# A minibinder on the strands and short helix of ApaG

The surface this binder covered on ApaG, a bacterial protein associated with Co2+/Mg2+ efflux, had three parts: a patch of strands bearing a tryptophan and a tyrosine, an acidic stretch where a loop entered a strand, and a short helix at the end of the chain. The 89-residue minibinder lay across them with two helices.

Target sequence: MVRIQVFPEYIPEQSSPEVSRFSFTYRVIITNLGMAKVKLLSRHWLIINAEGDQERVDGPGVVGYTPELEAGESFEYSSHCPINTNWGTMEGSYTMMREDGSKFEANIERFYLVSDEVLA

Starting binder: NLEELLKKVIEEAKLIEEKLVTPNEQVEPLKEIWKEKNKELYDDDDDDDDDEEKKEKYKKFQKNLAKSKKNFIEHQSKKLLKLIEELLQ

Computed backbone of the complex, before any changes:
Amino acid sequence: MVRIQVFPEYIPEQSSPEVSRFSFTYRVIITNLGMAKVKLLSRHWLIINAEGDQERVDGPGVVGYTPELEAGESFEYSSHCPINTNWGTMEGSYTMMREDGSKFEANIERFYLVSDEVLA
Amino acid sequence: NLEELLKKVIEEAKLIEEKLVTPNEQVEPLKEIWKEKNKELYDDDDDDDDDEEKKEKYKKFQKNLAKSKKNFIEHQSKKLLKLIEELLQ
Repeated sequence: MVRIQVFPEYIPEQSSPEVSRFSFTYRVIITNLGMAKVKLLSRHWLIINAEGDQERVDGPGVVGYTPELEAGESFEYSSHCPINTNWGTMEGSYTMMREDGSKFEANIERFYLVSDEVLA
Repeated sequence: NLEELLKKVIEEAKLIEEKLVTPNEQVEPLKEIWKEKNKELYDDDDDDDDDEEKKEKYKKFQKNLAKSKKNFIEHQSKKLLKLIEELLQ
């Protein structure tokens, strides 16, 4: 049982709306709420812009780590996501491994990347 | 091979139709995000002098949402037309 919390933020100084470049960071907190150790093996993202175009990002680990989480332990990281529309969404999963080698997907609920010009 | 072509066009058209119905569902959470970002304007309940500013900001937000829905439809329609043109060549 893994809890995933995501905190996205628009980064105006890395964005150029006049050329359709919108940059975001997202901070992720992954907490092992289970009783047994788990290991994060890979990440799987679906990124959808405001025009409905999709991009998938799949890769090993997160920010160069494959963290192992004891019961109750958390791992926190930040990354960034550029999109070519002034808002979009991300969703996906982490592939996790239990001590016995079995795998499961920890779901990441859809969250919104929203620039200042959409919210102003 | 015409049958395979028609199946592909029909499948893509169904995906676009689904996306046309879906845009309202995708933009509804944006309204809540906008309200949270602007909650200081709404939580200051003692001054009606801000009502015109609140109305203007909300109208701008509504225009941005309407433009986003329009752009979605136009973009997806152009993609379908491009696919059809390529298949007819």

All structures and outcomes here came from computation, with nothing measured at the bench. A script chose each mutant's changes and applied them to the best binder so far, called the parent.

## The aromatic patch and the acidic stretch

Once Q26D, L30M and Q76E were made, the binder was predicted to grip far more loosely than the starting design. Originally, its Leu30 rested against target Trp87, Tyr112 and Val114, while its Gln26 and Gln76 hydrogen-bonded to target Tyr112 and Glu51, respectively. The mutant could not be placed reliably. A new negative charge near the acidic stretch may have contributed.

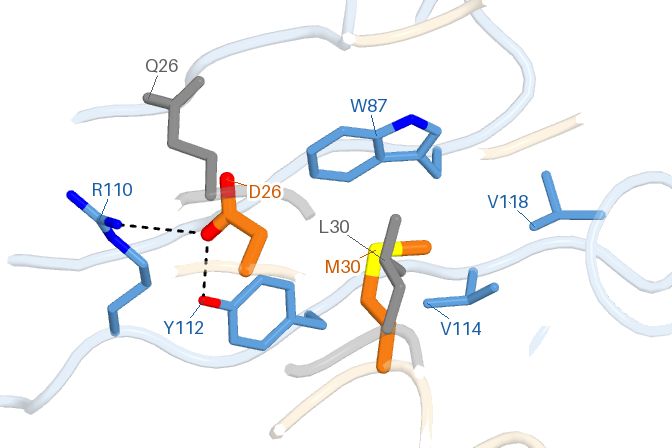
L30M and Q26D near target Trp87, Tyr112 and Val114, with old side chains gray, new ones orange and target residues blue. The close-ups each come from a single predicted structure, whose polar contacts are dashed; some don't hold up in repeat predictions, and the text doesn't count them.

When Q26N, P29Q and N64K were introduced, predicted binding improved. The shorter binder Asn26 nestled against target Trp87 and Tyr112 and hydrogen-bonded to Arg110 and Tyr112, while binder Gln29 kept proline's contact with that tyrosine. Binder Lys64 retained a hydrogen bond to the target's Glu117 backbone, and its longer chain also reached Val118 and the Ala120 backbone. Although binder Val27 and Leu30 lost some aromatic contact, this mutant became the parent.

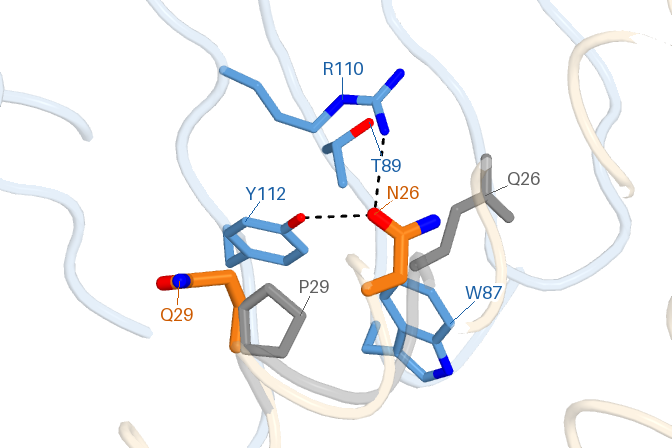
Q26N and P29Q beside target Trp87, Thr89, Arg110 and Tyr112.

If E25A, Q29R and H75Q were added, binding was expected to weaken. Binder positions 25 and 29 met target Tyr112 much as before. Binder Gln75, however, kept only the contact with target Glu51, giving up histidine's packing and hydrogen bond with Asp53. That loss was a plausible cause, though binder Ile33 also slipped off target Val114 and Leu119.

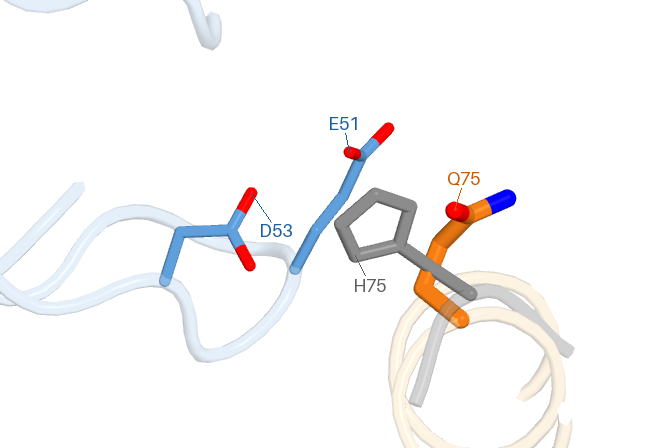
H75Q beside target Glu51 and Asp53.

The mutant carrying N26Q, F72M and Q76L was predicted to have much lower affinity, and it had no dependable bound arrangement. In the parent, binder Phe72 covered target Glu51 and Gly52, and binder Gln76 hydrogen-bonded to the Glu51 backbone, which a leucine side chain cannot do. Those changes could not be separated from the return to glutamine at binder position 26.

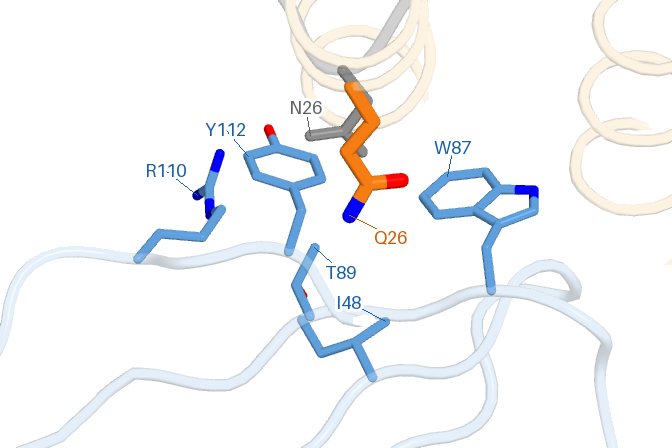
N26Q among target Trp87, Thr89, Arg110 and Tyr112.

K19E, I33Q and H75Y: a far worse binder in the prediction, and one that sat differently. Binder Lys19 had lain against target Gly52 and Gln54, whereas its replacement formed a salt bridge with target Arg110. Binder Tyr75 met target Leu46 and Gln54 instead of Glu51 and Asp53, and the binder's polar Gln33 only grazed target Leu119. The new charge pair apparently could not repay what was lost.

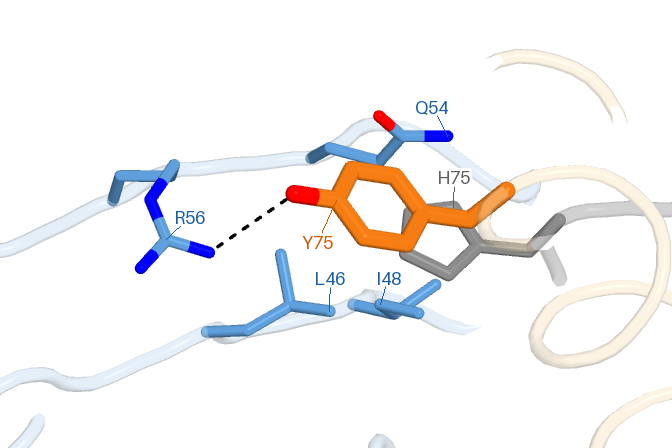
H75Y near target Leu46, Ile48 and Gln54, with the old binder laid onto the new pose.

## Around target Trp87, Arg110 and Glu51

With K19R, P23F and D49E in place, the modelled grip was far tighter than the parent's. Binder Pro23 had made no lasting contact, but Phe23 settled against target Trp87, and binder Glu25 gained a salt bridge to target Arg110. Binder Arg19 lost lysine's hydrogen bond to target Gly52, and binder position 49 stayed out of contact. The aromatic pairing seemed the likeliest cause, though it was never tested alone. All three changes were carried forward.

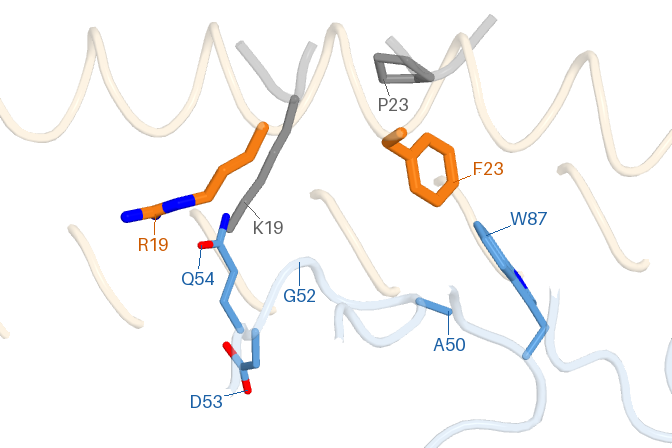
K19R and P23F with target Gly52, Gln54 and Trp87.

When K57Y, F72N and K79E entered this new parent, computed binding weakened. Binder Tyr57 gained contact with target Ala120, and binder Asn72 traded contact with target Gly52 for a hydrogen bond to the Ala50 backbone. Binder Lys79 had formed a salt bridge with target Asp53, and reversing its charge removed that attraction, perhaps outweighing the gains.

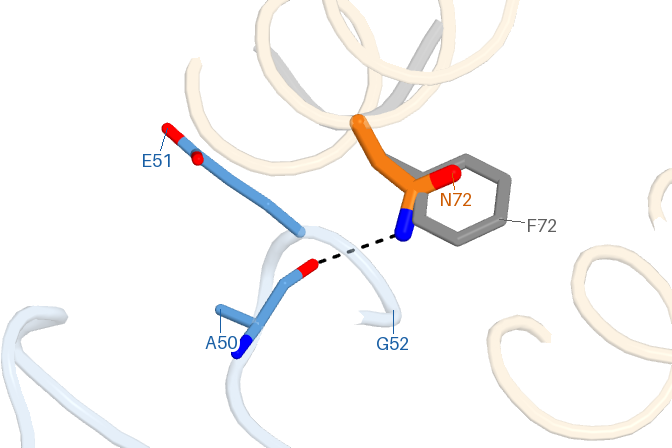
F72N beside target Ala50, Glu51 and Gly52.

If the binder took on E25F, L30R and K79Y, binding was predicted to fall sharply. No trustworthy complex emerged, so the only clues came from the parent. The changes removed the binder's charged partners for target Arg110 and Asp53, and put a charge where leucine had fitted against the nonpolar target residues Trp87 and Val114.

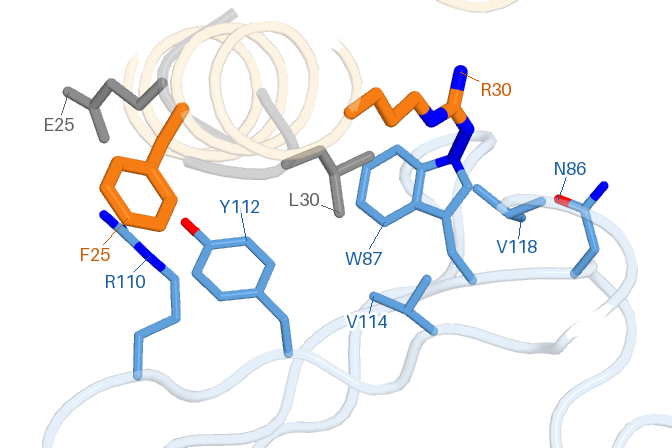
L30R and E25F near target Trp87, Arg110 and Val114.

The combination of Q29I, L30A and K79V greatly lowered predicted affinity and left the binder's placement uncertain. Isoleucine replaced the glutamine lying against target Tyr112. Alanine was probably too small to fill leucine's space between target Trp87 and Val114, and valine could not form a salt bridge with target Asp53.

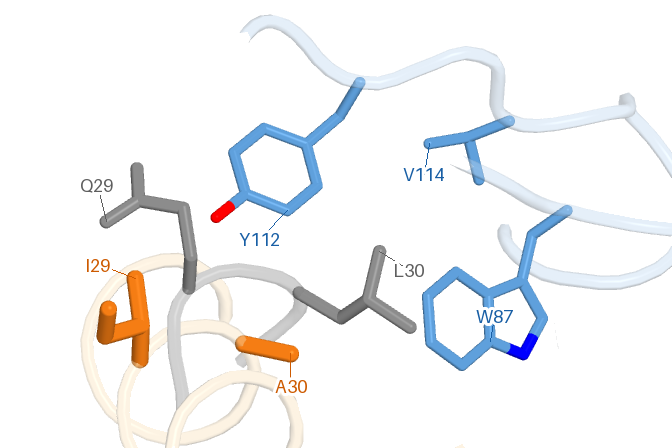
L30A and Q29I near target Trp87, Tyr112 and Val114, with the mutant laid onto the parent's pose.

R19G, N26I and F72G: a much poorer predicted binder, with no clear position on the target. Isoleucine lacked the amide that binder Asn26 had offered target Arg110 and Tyr112, and F72G removed the ring covering target Glu51 and Gly52. Binder Arg19 had contributed little contact, but glycines may also have destabilized both helices.

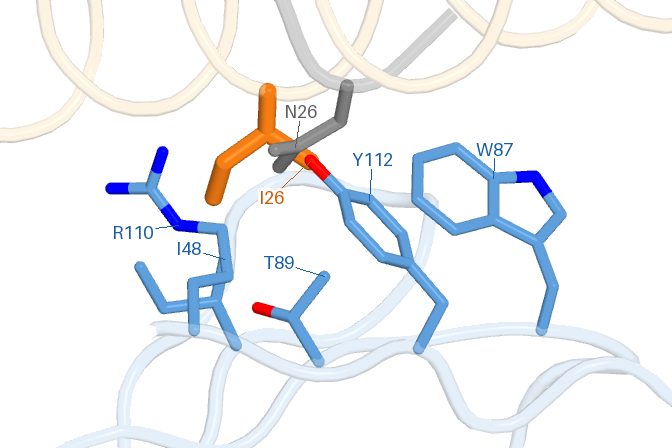
N26I among target Trp87, Thr89, Arg110 and Tyr112.

## Target Tyr112 and the terminal helix

Once N26Q, Q29T and I33M were made, the binder was expected to hold about as tightly as the parent, which was kept. Binder Gln26 stayed against the aromatic patch but hydrogen-bonded to target Thr89, while binder Thr29 supplied a hydrogen bond to target Tyr112. Binder Met33 preserved isoleucine's contacts with target Tyr112 and Leu119. Glutamine at 26 was therefore tolerable, at least in this company.

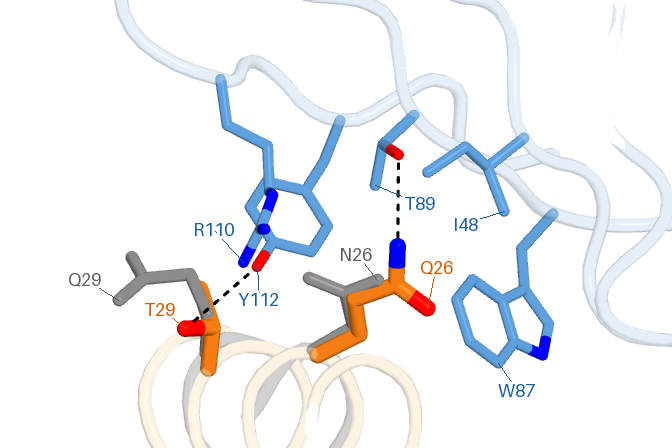
N26Q and Q29T with target Trp87, Thr89, Arg110 and Tyr112.

When Q29F, W34I and K64S were introduced, modelled binding declined. Binder Phe29 and Ile34 still met target Tyr112 and Leu119, respectively. Serine, however, seemed too short to replace lysine's hydrogen bonds to the backbone of target Glu117 and Ala120. Binder Lys37 also lost touch with target Leu119.

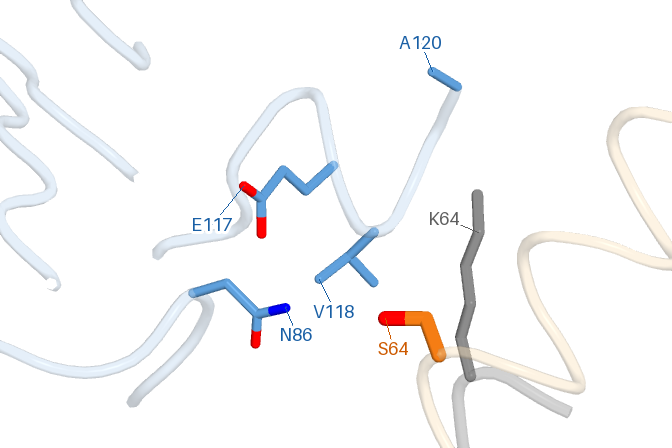
K64S near target Asn86, Glu117, Val118 and Ala120.

If N26L, K37E and F61W were made, binding was expected to weaken greatly. Binder Leu26 occupied asparagine's site without its hydrogen bonds, and binder Ser68 lost its bond to target Trp87. Binder Glu37 still touched target Leu119, and binder Trp61 gained a hydrogen bond to the target's Val118 backbone, apparently too little to compensate.

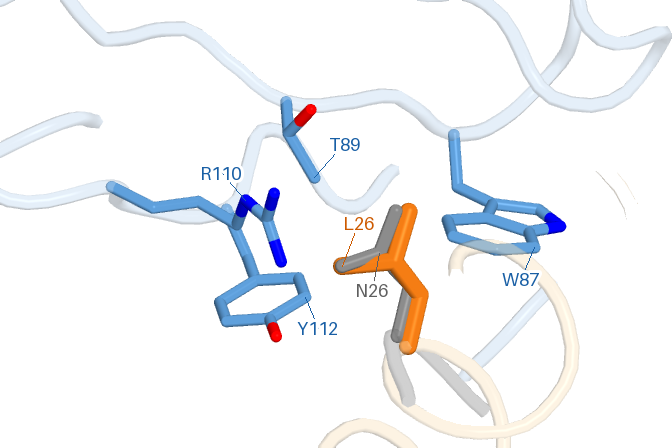
N26L among target Trp87, Thr89, Arg110 and Tyr112.

## Target Asp53, Val114 and Val118

The mutant with T22I, N71Q and Q76R had lower computed affinity. Binder positions 22 and 71 remained peripheral. Binder Arg76 exchanged glutamine's hydrogen bond to the target's Glu51 backbone for one to Gly52, plus a salt bridge with Asp53, and binder Arg19 gained contacts too. These looked favorable and did not explain the result.

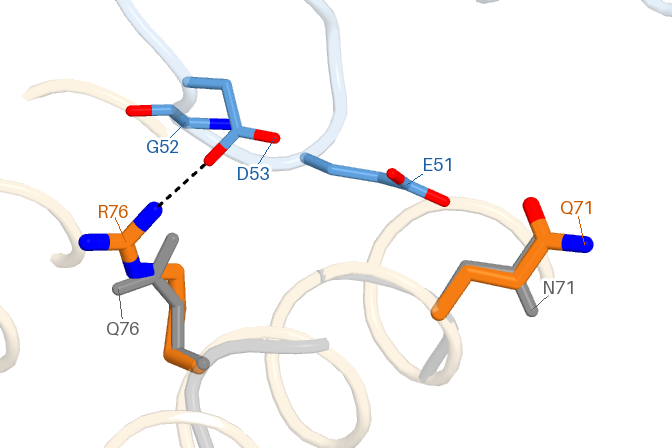
Q76R and N71Q beside target Glu51, Gly52 and Asp53.

K64R, F72R and Q76F: a far weaker binder by prediction, with no reliable complex to inspect. Arginine kept the charge of binder Lys64 near the target's terminal helix but altered its shape. At target Glu51, the binder gave up both the Phe72 ring and the Gln76 amide. Extra positive charge was apparently no guarantee of a fit to the acidic stretch.

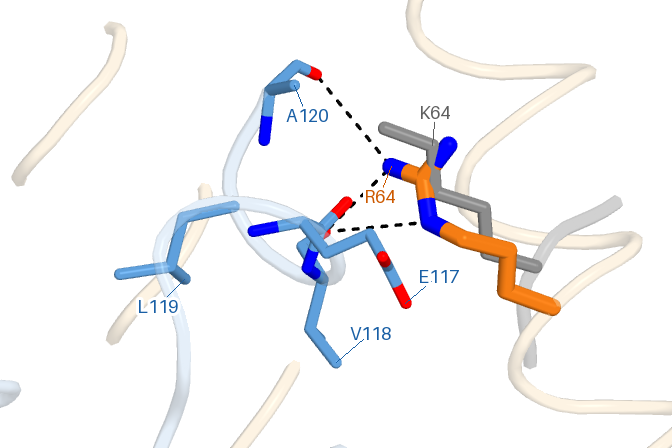
K64R beside target Glu117, Val118, Leu119 and Ala120.

After L30F, K57S and K79F were made, the predicted grip was far looser than the parent's. Binder Phe30 kept leucine's contacts and added target Val118, but binder Asn26 lost its hydrogen bond to target Tyr112, possibly nudged by the larger ring. The salt bridge to target Asp53 also vanished, as did a faint contact with target Ala120.

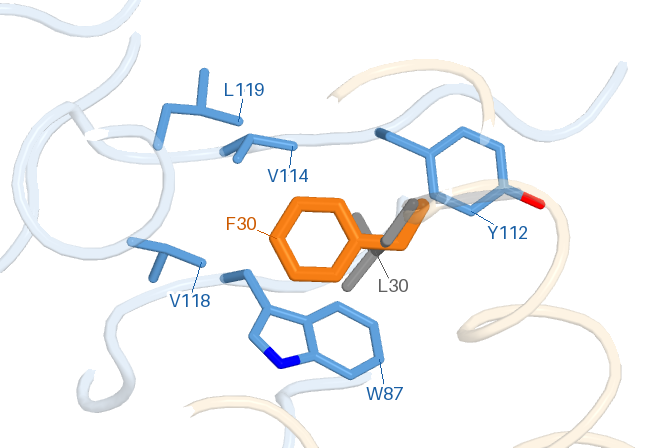
L30F among target Trp87, Tyr112, Val114 and Val118.

## The whole interface

The best design combined Q26N, P29Q and N64K with K19R, P23F and D49E. It was predicted to bind far better than the start, through a confidently modelled interface.

Final binder: NLEELLKKVIEEAKLIEERLVTFNENVEQLKEIWKEKNKELYDDDDDDEDDEEKKEKYKKFQKKLAKSKKNFIEHQSKKLLKLIEELLQ

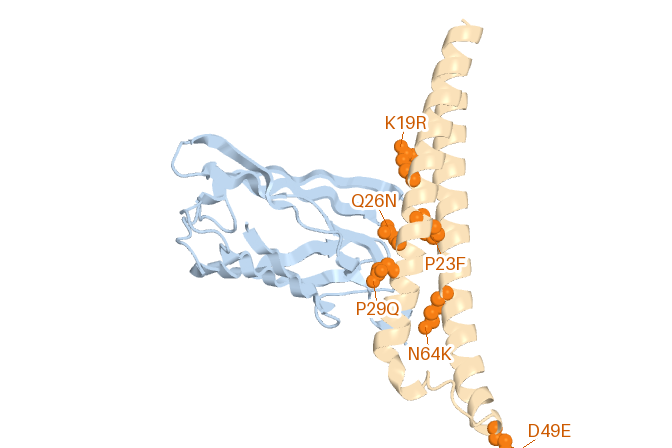
The final complex, with the target pale blue, the binder pale orange and side chains that differ from the start as orange spheres.

Because changes always came in groups, the preferences at single positions remained inferences. On the binder's first helix, the predictions favored an aromatic ring at 23 against target Trp87, a small amide at 26 bonding to target Arg110 and Tyr112, and an acid at 25 paired with that arginine. They favored leucine at 30 against target Trp87 and Val114, with binder Ile33, Trp34 and Lys37 offering nonpolar surface to target Leu119. Binder position 29 kept contact with target Tyr112 through varied side chains.

On the second helix, they favored a long, positive Lys64 reaching the backbone at the target's end, and a small Ser68 bonding to target Trp87. Along target Glu51 to Asp53, they favored the rings of binder Phe72 and His75, the amide of Gln76 and the positive charge of Lys79.

The changes to avoid, on these predictions, were those seen only in poorer mutants: hydrophobic or acidic residues at binder position 26, replacements for Leu30, a short side chain at 64, and substitutions at 72, 75, 76 or 79, even ones that appeared to add attractive contacts.